The target is DNA topoisomerase IV from Flavobacteriales.

Target sequence: MRKILIIAFLFVSCYKVERNCIDFKTGVFEFSSLVNDSLVSSTFTRTNDFEIEFFNGIKDSSSIKWVNNCEFLLTKLNPRTNQERRPVRIKMLRTYGDSYDFEFSQVNDPQKISRGTVRRISNL

Starting minibinder sequence: SISAYSLLMMELNTVRIAGGRREIAQKKAEGAEKYEEEIEELEAELEENQEELAMYEEMLAQQ

In silico complex, binder last:
Amino acid sequence: MRKILIIAFLFVSCYKVERNCIDFKTGVFEFSSLVNDSLVSSTFTRTNDFEIEFFNGIKDSSSIKWVNNCEFLLTKLNPRTNQERRPVRIKMLRTYGDSYDFEFSQVNDPQKISRGTVRRISNL
Amino acid sequence: SISAYSLLMMELNTVRIAGGRREIAQKKAEGAEKYEEEIEELEAELEENQEELAMYEEMLAQQ
């Protein structure tokens, strides 16, 4: 019966989710997103003090402020618009292997949230 | 290439636009004249979010 098969698949999903956010404090990371059915990927570097991206030949940096082990604020050093002047908040929800899932929001509008996953591709 | 920040901001602005449209529709249904000032503020916020999304979409299209 289809219902019995569906229930059996749900039982396989019970695995522990560990949240070890400190392991992801620094590194080189890859973020991927589907845009118009195409996978778009970007890499960035997180140091103790900065998150750094290079795109179109330009270095784009944000300062980091940790508010707890699993949450930090990013403030762009060179914002392009007034909206970009507002800090963004990253909240790590869960960690697994070389990846973490996170919530992304701006501090002035914390109820509007997007989500994502990044993978660490190397240590610093 | 496009930055991870820009991709995440595109997603965030999409969420904001959907929420803003819903809130405007709710306030109009509750009383368009009663909530006129609040609706105007929400419409201004909606337009700002749409302009920001268009900027990121243009940046992506130039990749």

All structures and changes in binding described here are computed, and none is measured.

## Design 1: S3->Q

S3, in the binder's opening loop, rests against target E53 and F55. Replacing it with glutamine is computed to be strongly unfavorable. No reliable bound arrangement emerges, so there are no new contacts to inspect. The site may lack room for a longer side chain. The starting sequence remains the parent.

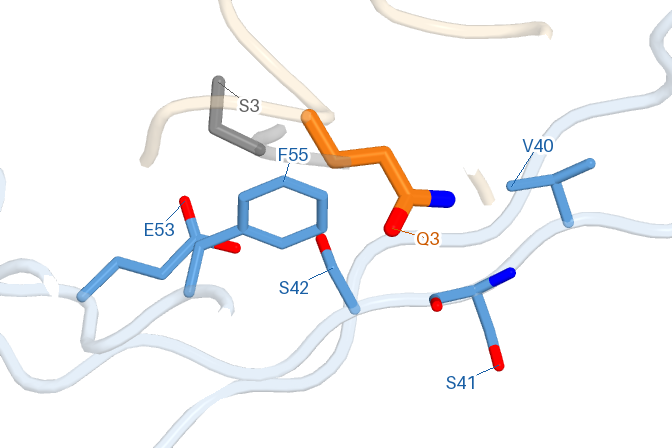
S3->Q near target S42, E53 and F55, with the old side chain gray, the new one orange and target residues blue. Here and below, any dashes link polar atoms that lie close in one sampled model; the text goes by what most predictions agree on, which may be fewer bonds.

## Design 2: S1->Y + M9->V

Binder S1 only grazes target F54, F55 and N56, while M9, in helix 1, lies against target Q83, F104 and Q106. Predicted affinity decreases sharply. The binder cannot be placed with confidence, and the loss cannot be assigned to either swap alone.

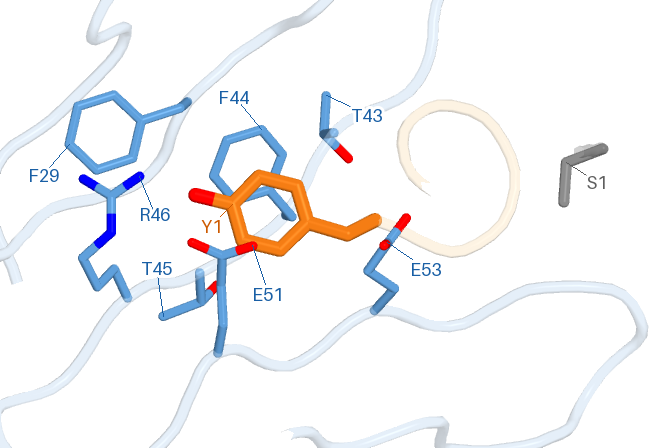
S1->Y laid onto the parent's pose, with target F29, F44, R46, E51 and E53.

## Design 3: R16->M

R16, in binder helix 1, hydrogen-bonds to target Q106, forms a salt bridge with D109 and leans on K112. Methionine is favored by the calculation, and this design becomes the parent. M16 keeps only the K112 contact. Elsewhere, binder E23 and E48 gain salt bridges to target K112 and R86 respectively, while binder L12 leaves K112. Removing a positive charge beside that lysine may be worth more than the lost polar bonds.

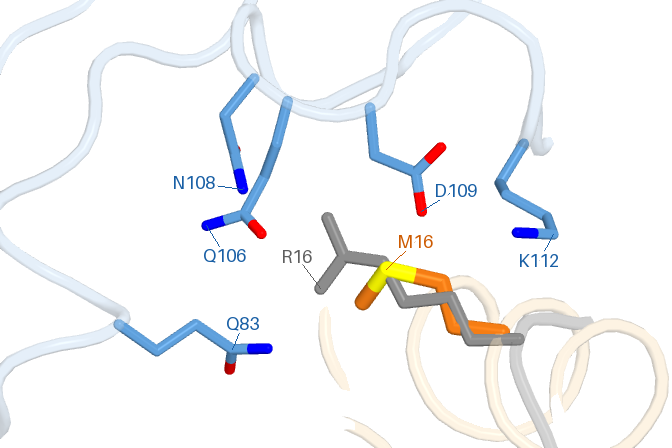
R16->M among target Q106, D109 and K112.

## Design 4: A4->N + M9->L

In binder helix 1, A4 sits against target F31 and F44 and makes backbone hydrogen bonds to S42 and E53. Binder M9 now touches target Q83 and F104. The pair is heavily disfavored by the calculation, so the parent stays. N4 retains the backbone bonds and F44 but loses F31, and L9 trades F104 for Q106. Reduced contact with the target's aromatic rings is a plausible cost of either swap.

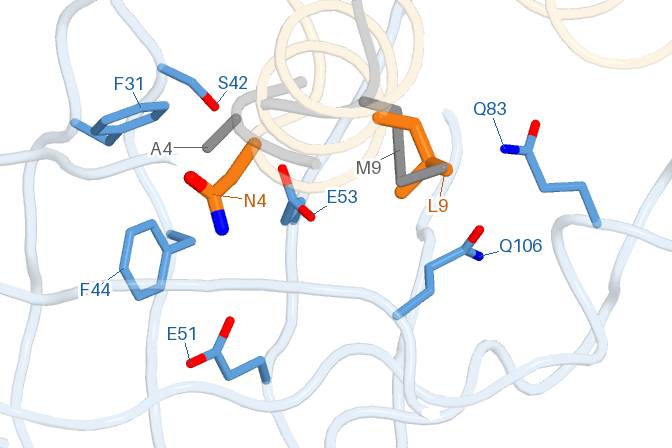
A4->N + M9->L with target F31, F44, Q83 and Q106.

## Design 5: G20->L

G20, farther along binder helix 1, makes only glancing contact with target K112. With leucine here, predicted affinity decreases, and the swap is dropped. L20 finds no lasting partner. Binder I2, E11 and L12 gain packing, but the E23 and E48 salt bridges disappear, as does the hydrogen bond from binder N13 to target Q83. The effect seems indirect, perhaps a shift in how the binder sits.

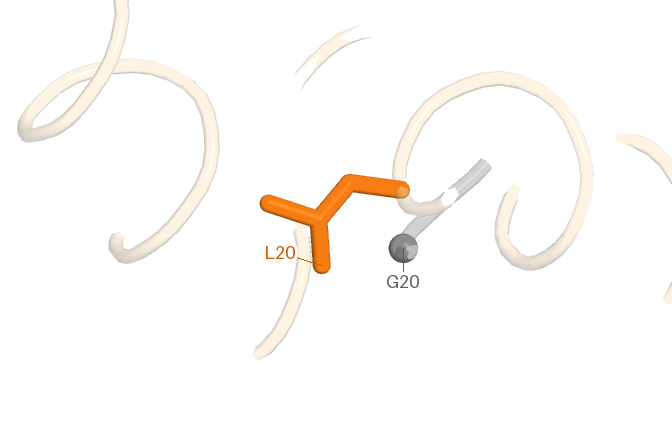
G20->L, with no target residue near enough to draw.

## Design 6: L7->S + M16->F

Binder L7, in helix 1, covers target F31 and V40, and M16 touches target K112. The combination is computed to be very unfavorable and is not kept. F16 reaches target Q106, D109 and K112, whereas S7 merely brushes F31, S33 and V35. Binder A4 also loses target F44, and binder Y5 loses its backbone bond to target E53. Serine is probably too small and polar for this hydrophobic patch, though F16 may share the blame.

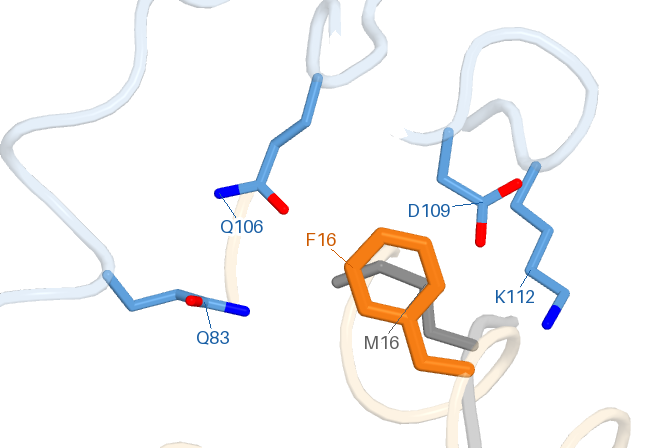
M16->F beside target Q106, D109 and K112.

## Design 7: L12->D

L12, in binder helix 1, nestles against target F104, S105 and I113. Predicted affinity decreases steeply with aspartate, leaving the parent in place. The calculation settles on no dependable complex. A likely reason is the cost of stripping water from a carboxylate to set it against nonpolar side chains.

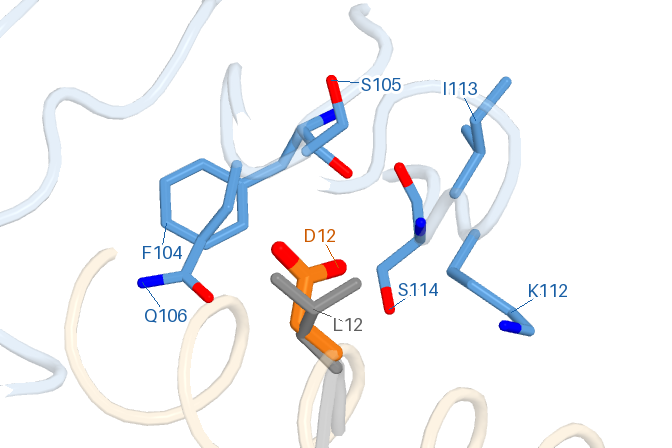
L12->D laid onto the parent's pose, with target F104, S105 and I113.

## Design 8: L42->D + A44->E

Neither L42 nor A44, both in binder helix 2, has a persistent contact with the target. The swaps are computed to be roughly neutral and are not carried forward. Both new acids also stay clear of the target, which probably explains the tolerance. Binder E45 gains a salt bridge to target R86, while binder E52 comes near the like-charged target E84.

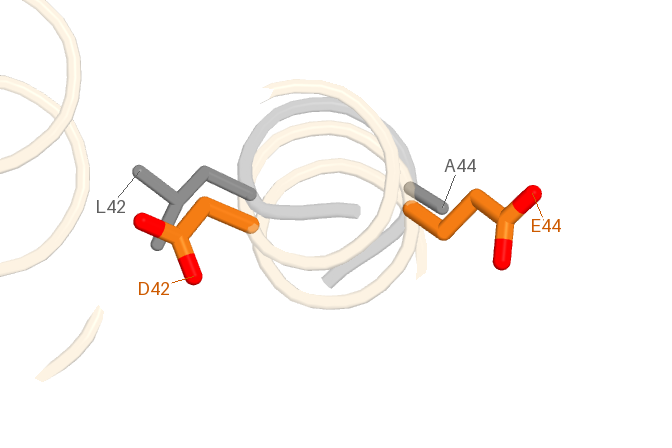
L42->D + A44->E, with no target residue within drawing range.

## Design 9: E52->V

E52, in binder helix 2, hydrogen-bonds to target T81 and lies against both T81 and Q83. Predicted affinity is essentially unchanged, and the parent is retained. V52 touches the same residues without the hydrogen bond, suggesting that this bond brings little net benefit.

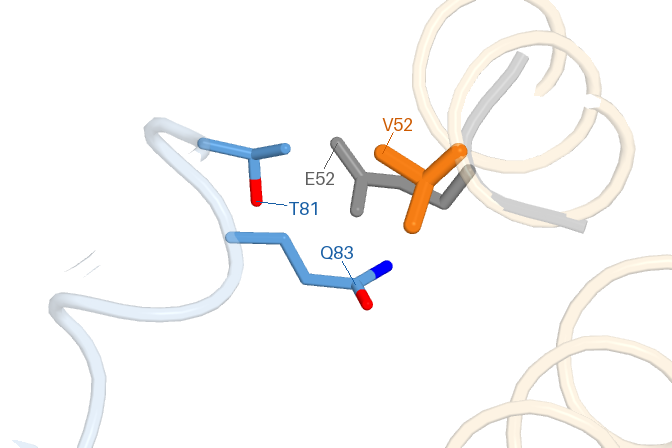
E52->V next to target T81 and Q83.

## Design 10: L12->I

Binder L12, which contacts target F104, S105 and I113, is exchanged for its isomer. The calculation strongly disfavors the swap, and leucine stays. I12 keeps F104 and I113, loses S105 and adds target K112 and S114. The binder's N13 hydrogen bond and its E23 and E48 salt bridges are lost. Hydrophobicity alone appears insufficient: isoleucine branches closer to the backbone and may seat the helix differently.

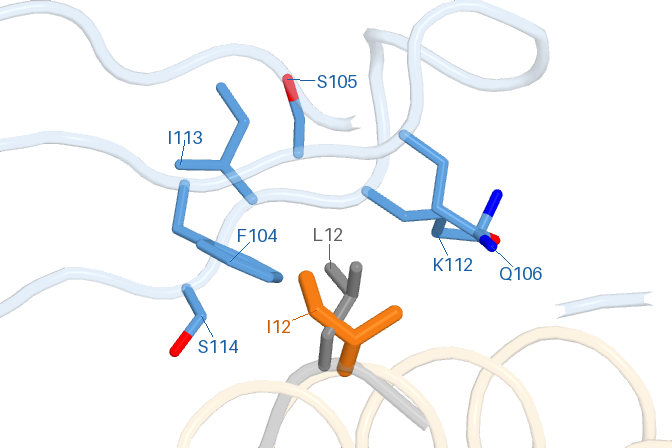
L12->I among target F104, S105, K112, I113 and S114.

## Design 11: L12->R

A long, positive side chain replaces binder L12 at target F104, S105 and I113. The result is computed to be unfavorable, so the parent stands. R12 leaves those residues, hydrogen-bonding to target Q83 and Q106 and forming a salt bridge with D109. Binder N13 loses target Q83, and binder V15 and E23 lose target K112. The new polar bonds apparently do not repay the contacts given up.

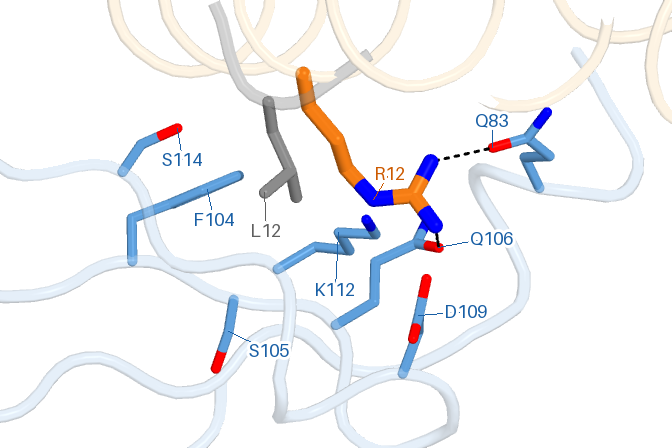
L12->R with target Q83, F104, Q106 and D109.

## Design 12: L12->F + Q63->I

Binder L12 again starts against target F104, S105 and I113, while the binder's terminal Q63 just skims target N56. Predicted affinity decreases, and neither swap is kept. F12 touches target F104 and Q106 but not S105 or I113, and I63 remains as peripheral as the glutamine. The ring may fit the site less well than leucine, although its effect is not isolated.

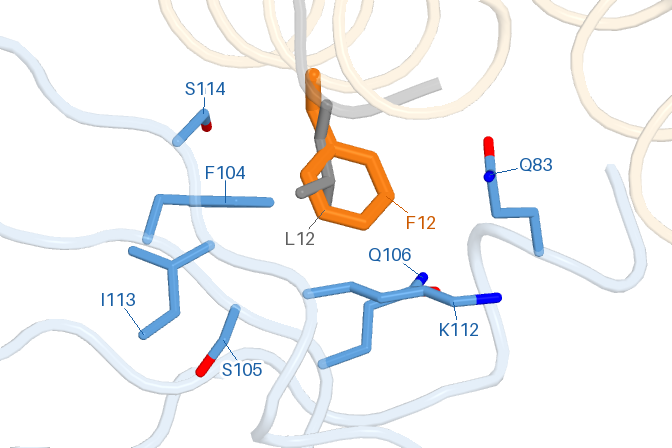
L12->F near target F104, S105, Q106 and I113.

## Design 13: M9->S + M16->L

Binder M9 rests on target Q83 and F104, and binder M16 on target K112. This pair is disfavored by the calculation, and both methionines remain. L16 preserves the K112 contact, but S9 gives up Q83 and scarcely reaches F104. Lost packing at position 9 is the more visible explanation, though L16 could contribute.

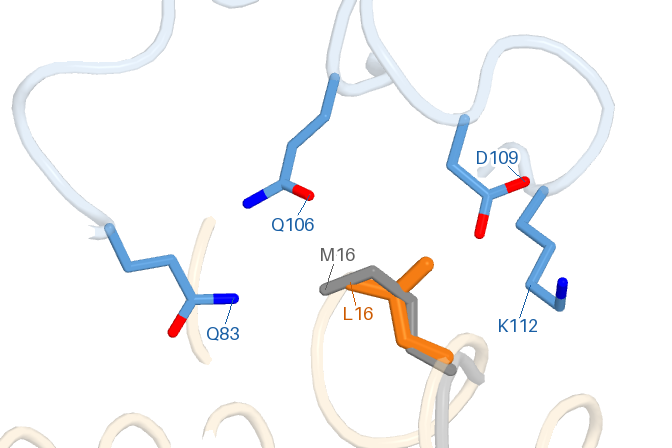
M16->L alongside target Q106, D109 and K112.

## Design 14: S6->D + E11->G

In the parent's helix 1, S6 is only in faint contact with target R80, as is E11 with target S33, S114 and R115. Predicted affinity increases, making this the new parent. D6 forms a salt bridge with R80, despite lying near the negative target E84, and G11 lightly touches target F104 and S114. Binder L7 gains target S33, and binder V15 gains I113 and S114, while binder A4 loses F31 and L12 loses I113. The gain could come from the charge pair, from closer seating once the glutamate is gone, or from both.

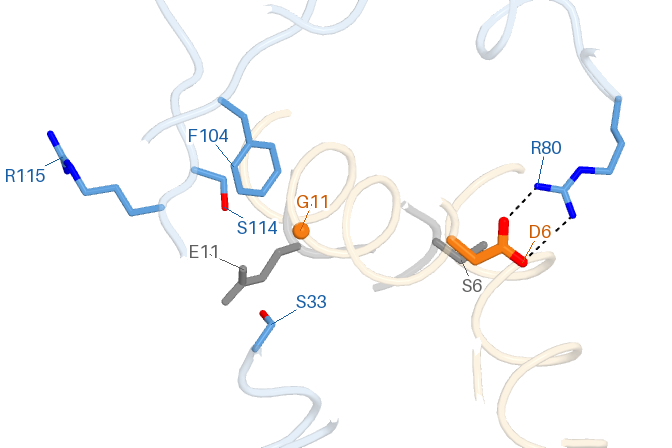
S6->D + E11->G with target S33, R80, F104, S114 and R115.

## Design 15: Y5->E + L60->H

Y5, in binder helix 1, lies along target K76 and E84 and makes a backbone hydrogen bond to E53. L60, in helix 2, touches target V35. Together the swaps are computed to be unfavorable and are set aside. E5 keeps the backbone bond, hydrogen-bonds to target S62 and pairs with K76, but sits close to the target acids E53 and D60. H60 makes no sustained contact. Charge repulsion, lost packing or both may outweigh the new bonds.

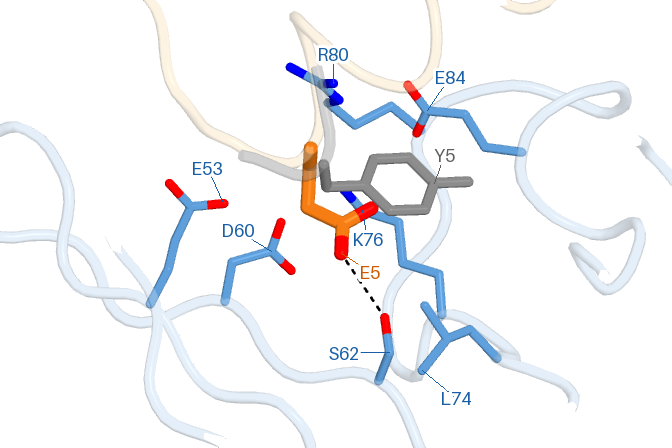
Y5->E among target E53, D60, S62, K76 and E84.

## Design 16: A4->Y

Binder A4 now touches target F44 and still makes backbone bonds to S42 and E53. The calculation finds little difference with tyrosine, so alanine stays. Y4 retains those contacts, adds packing against target F31, E51 and E53, and hydrogen-bonds to E51. Losses elsewhere may offset this, as binder L7 leaves target S33 and the salt bridge from binder E48 to target R86 breaks.

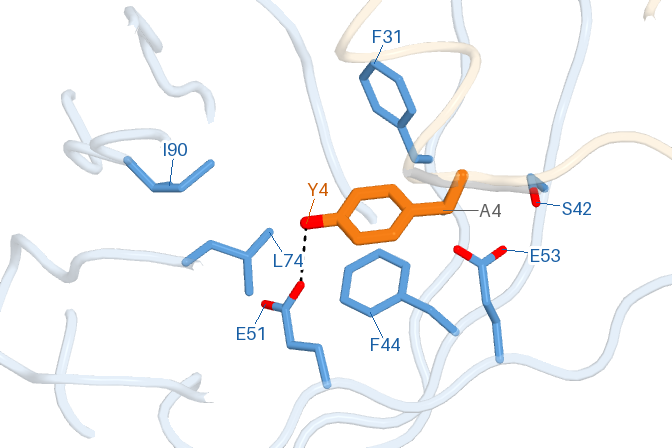
A4->Y with target F31, F44, E51 and E53.

## Overall result

The best design is design 14, which carries S6->D + E11->G + R16->M. It is strongly favored over the start by the calculation, and its interface is predicted with confidence.

Final sequence: SISAYDLLMMGLNTVMIAGGRREIAQKKAEGAEKYEEEIEELEAELEENQEELAMYEEMLAQQ

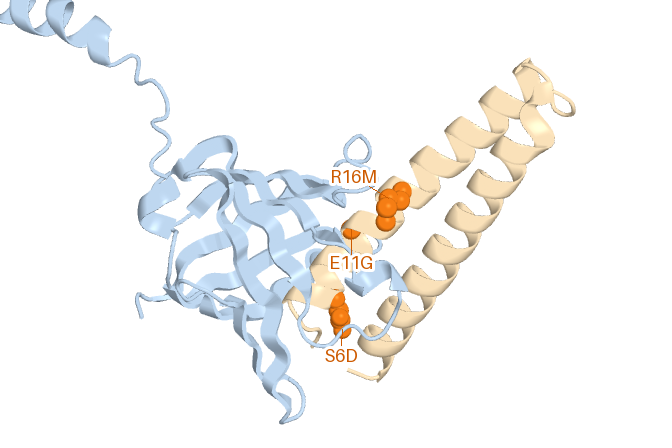
The whole final complex, with the target pale blue, the binder pale orange and the side chains that differ from the start as orange spheres.

## What this target wants from a binder

The predictions favor a helix that lays hydrophobic side chains across target F31, F44, F102 and F104. Binder A4, L7, L8 and L12 provide this surface, while I2, A4 and Y5 anchor its start through backbone bonds to target S42 and E53. Leucine is preferred at position 12, where aspartate, arginine and even isoleucine each lower predicted affinity. Position 4 accepts alanine or tyrosine. Keeping binder Y5, L7, M9 and L60 also looks favorable, although that evidence comes only from paired swaps.

Around this core, the calculation prefers methionine to arginine at binder position 16, beside target K112. It also favors aspartate at position 6, facing target R80, together with glycine at position 11. Helix 2 adds contacts with target T81, Q83, E84 and R86, and tolerates the swaps tried at binder positions 42, 44 and 52.

The predictions argue against glutamine at binder position 3, leucine at position 20, and giving up well-fitted hydrophobic packing in exchange for extra polar bonds.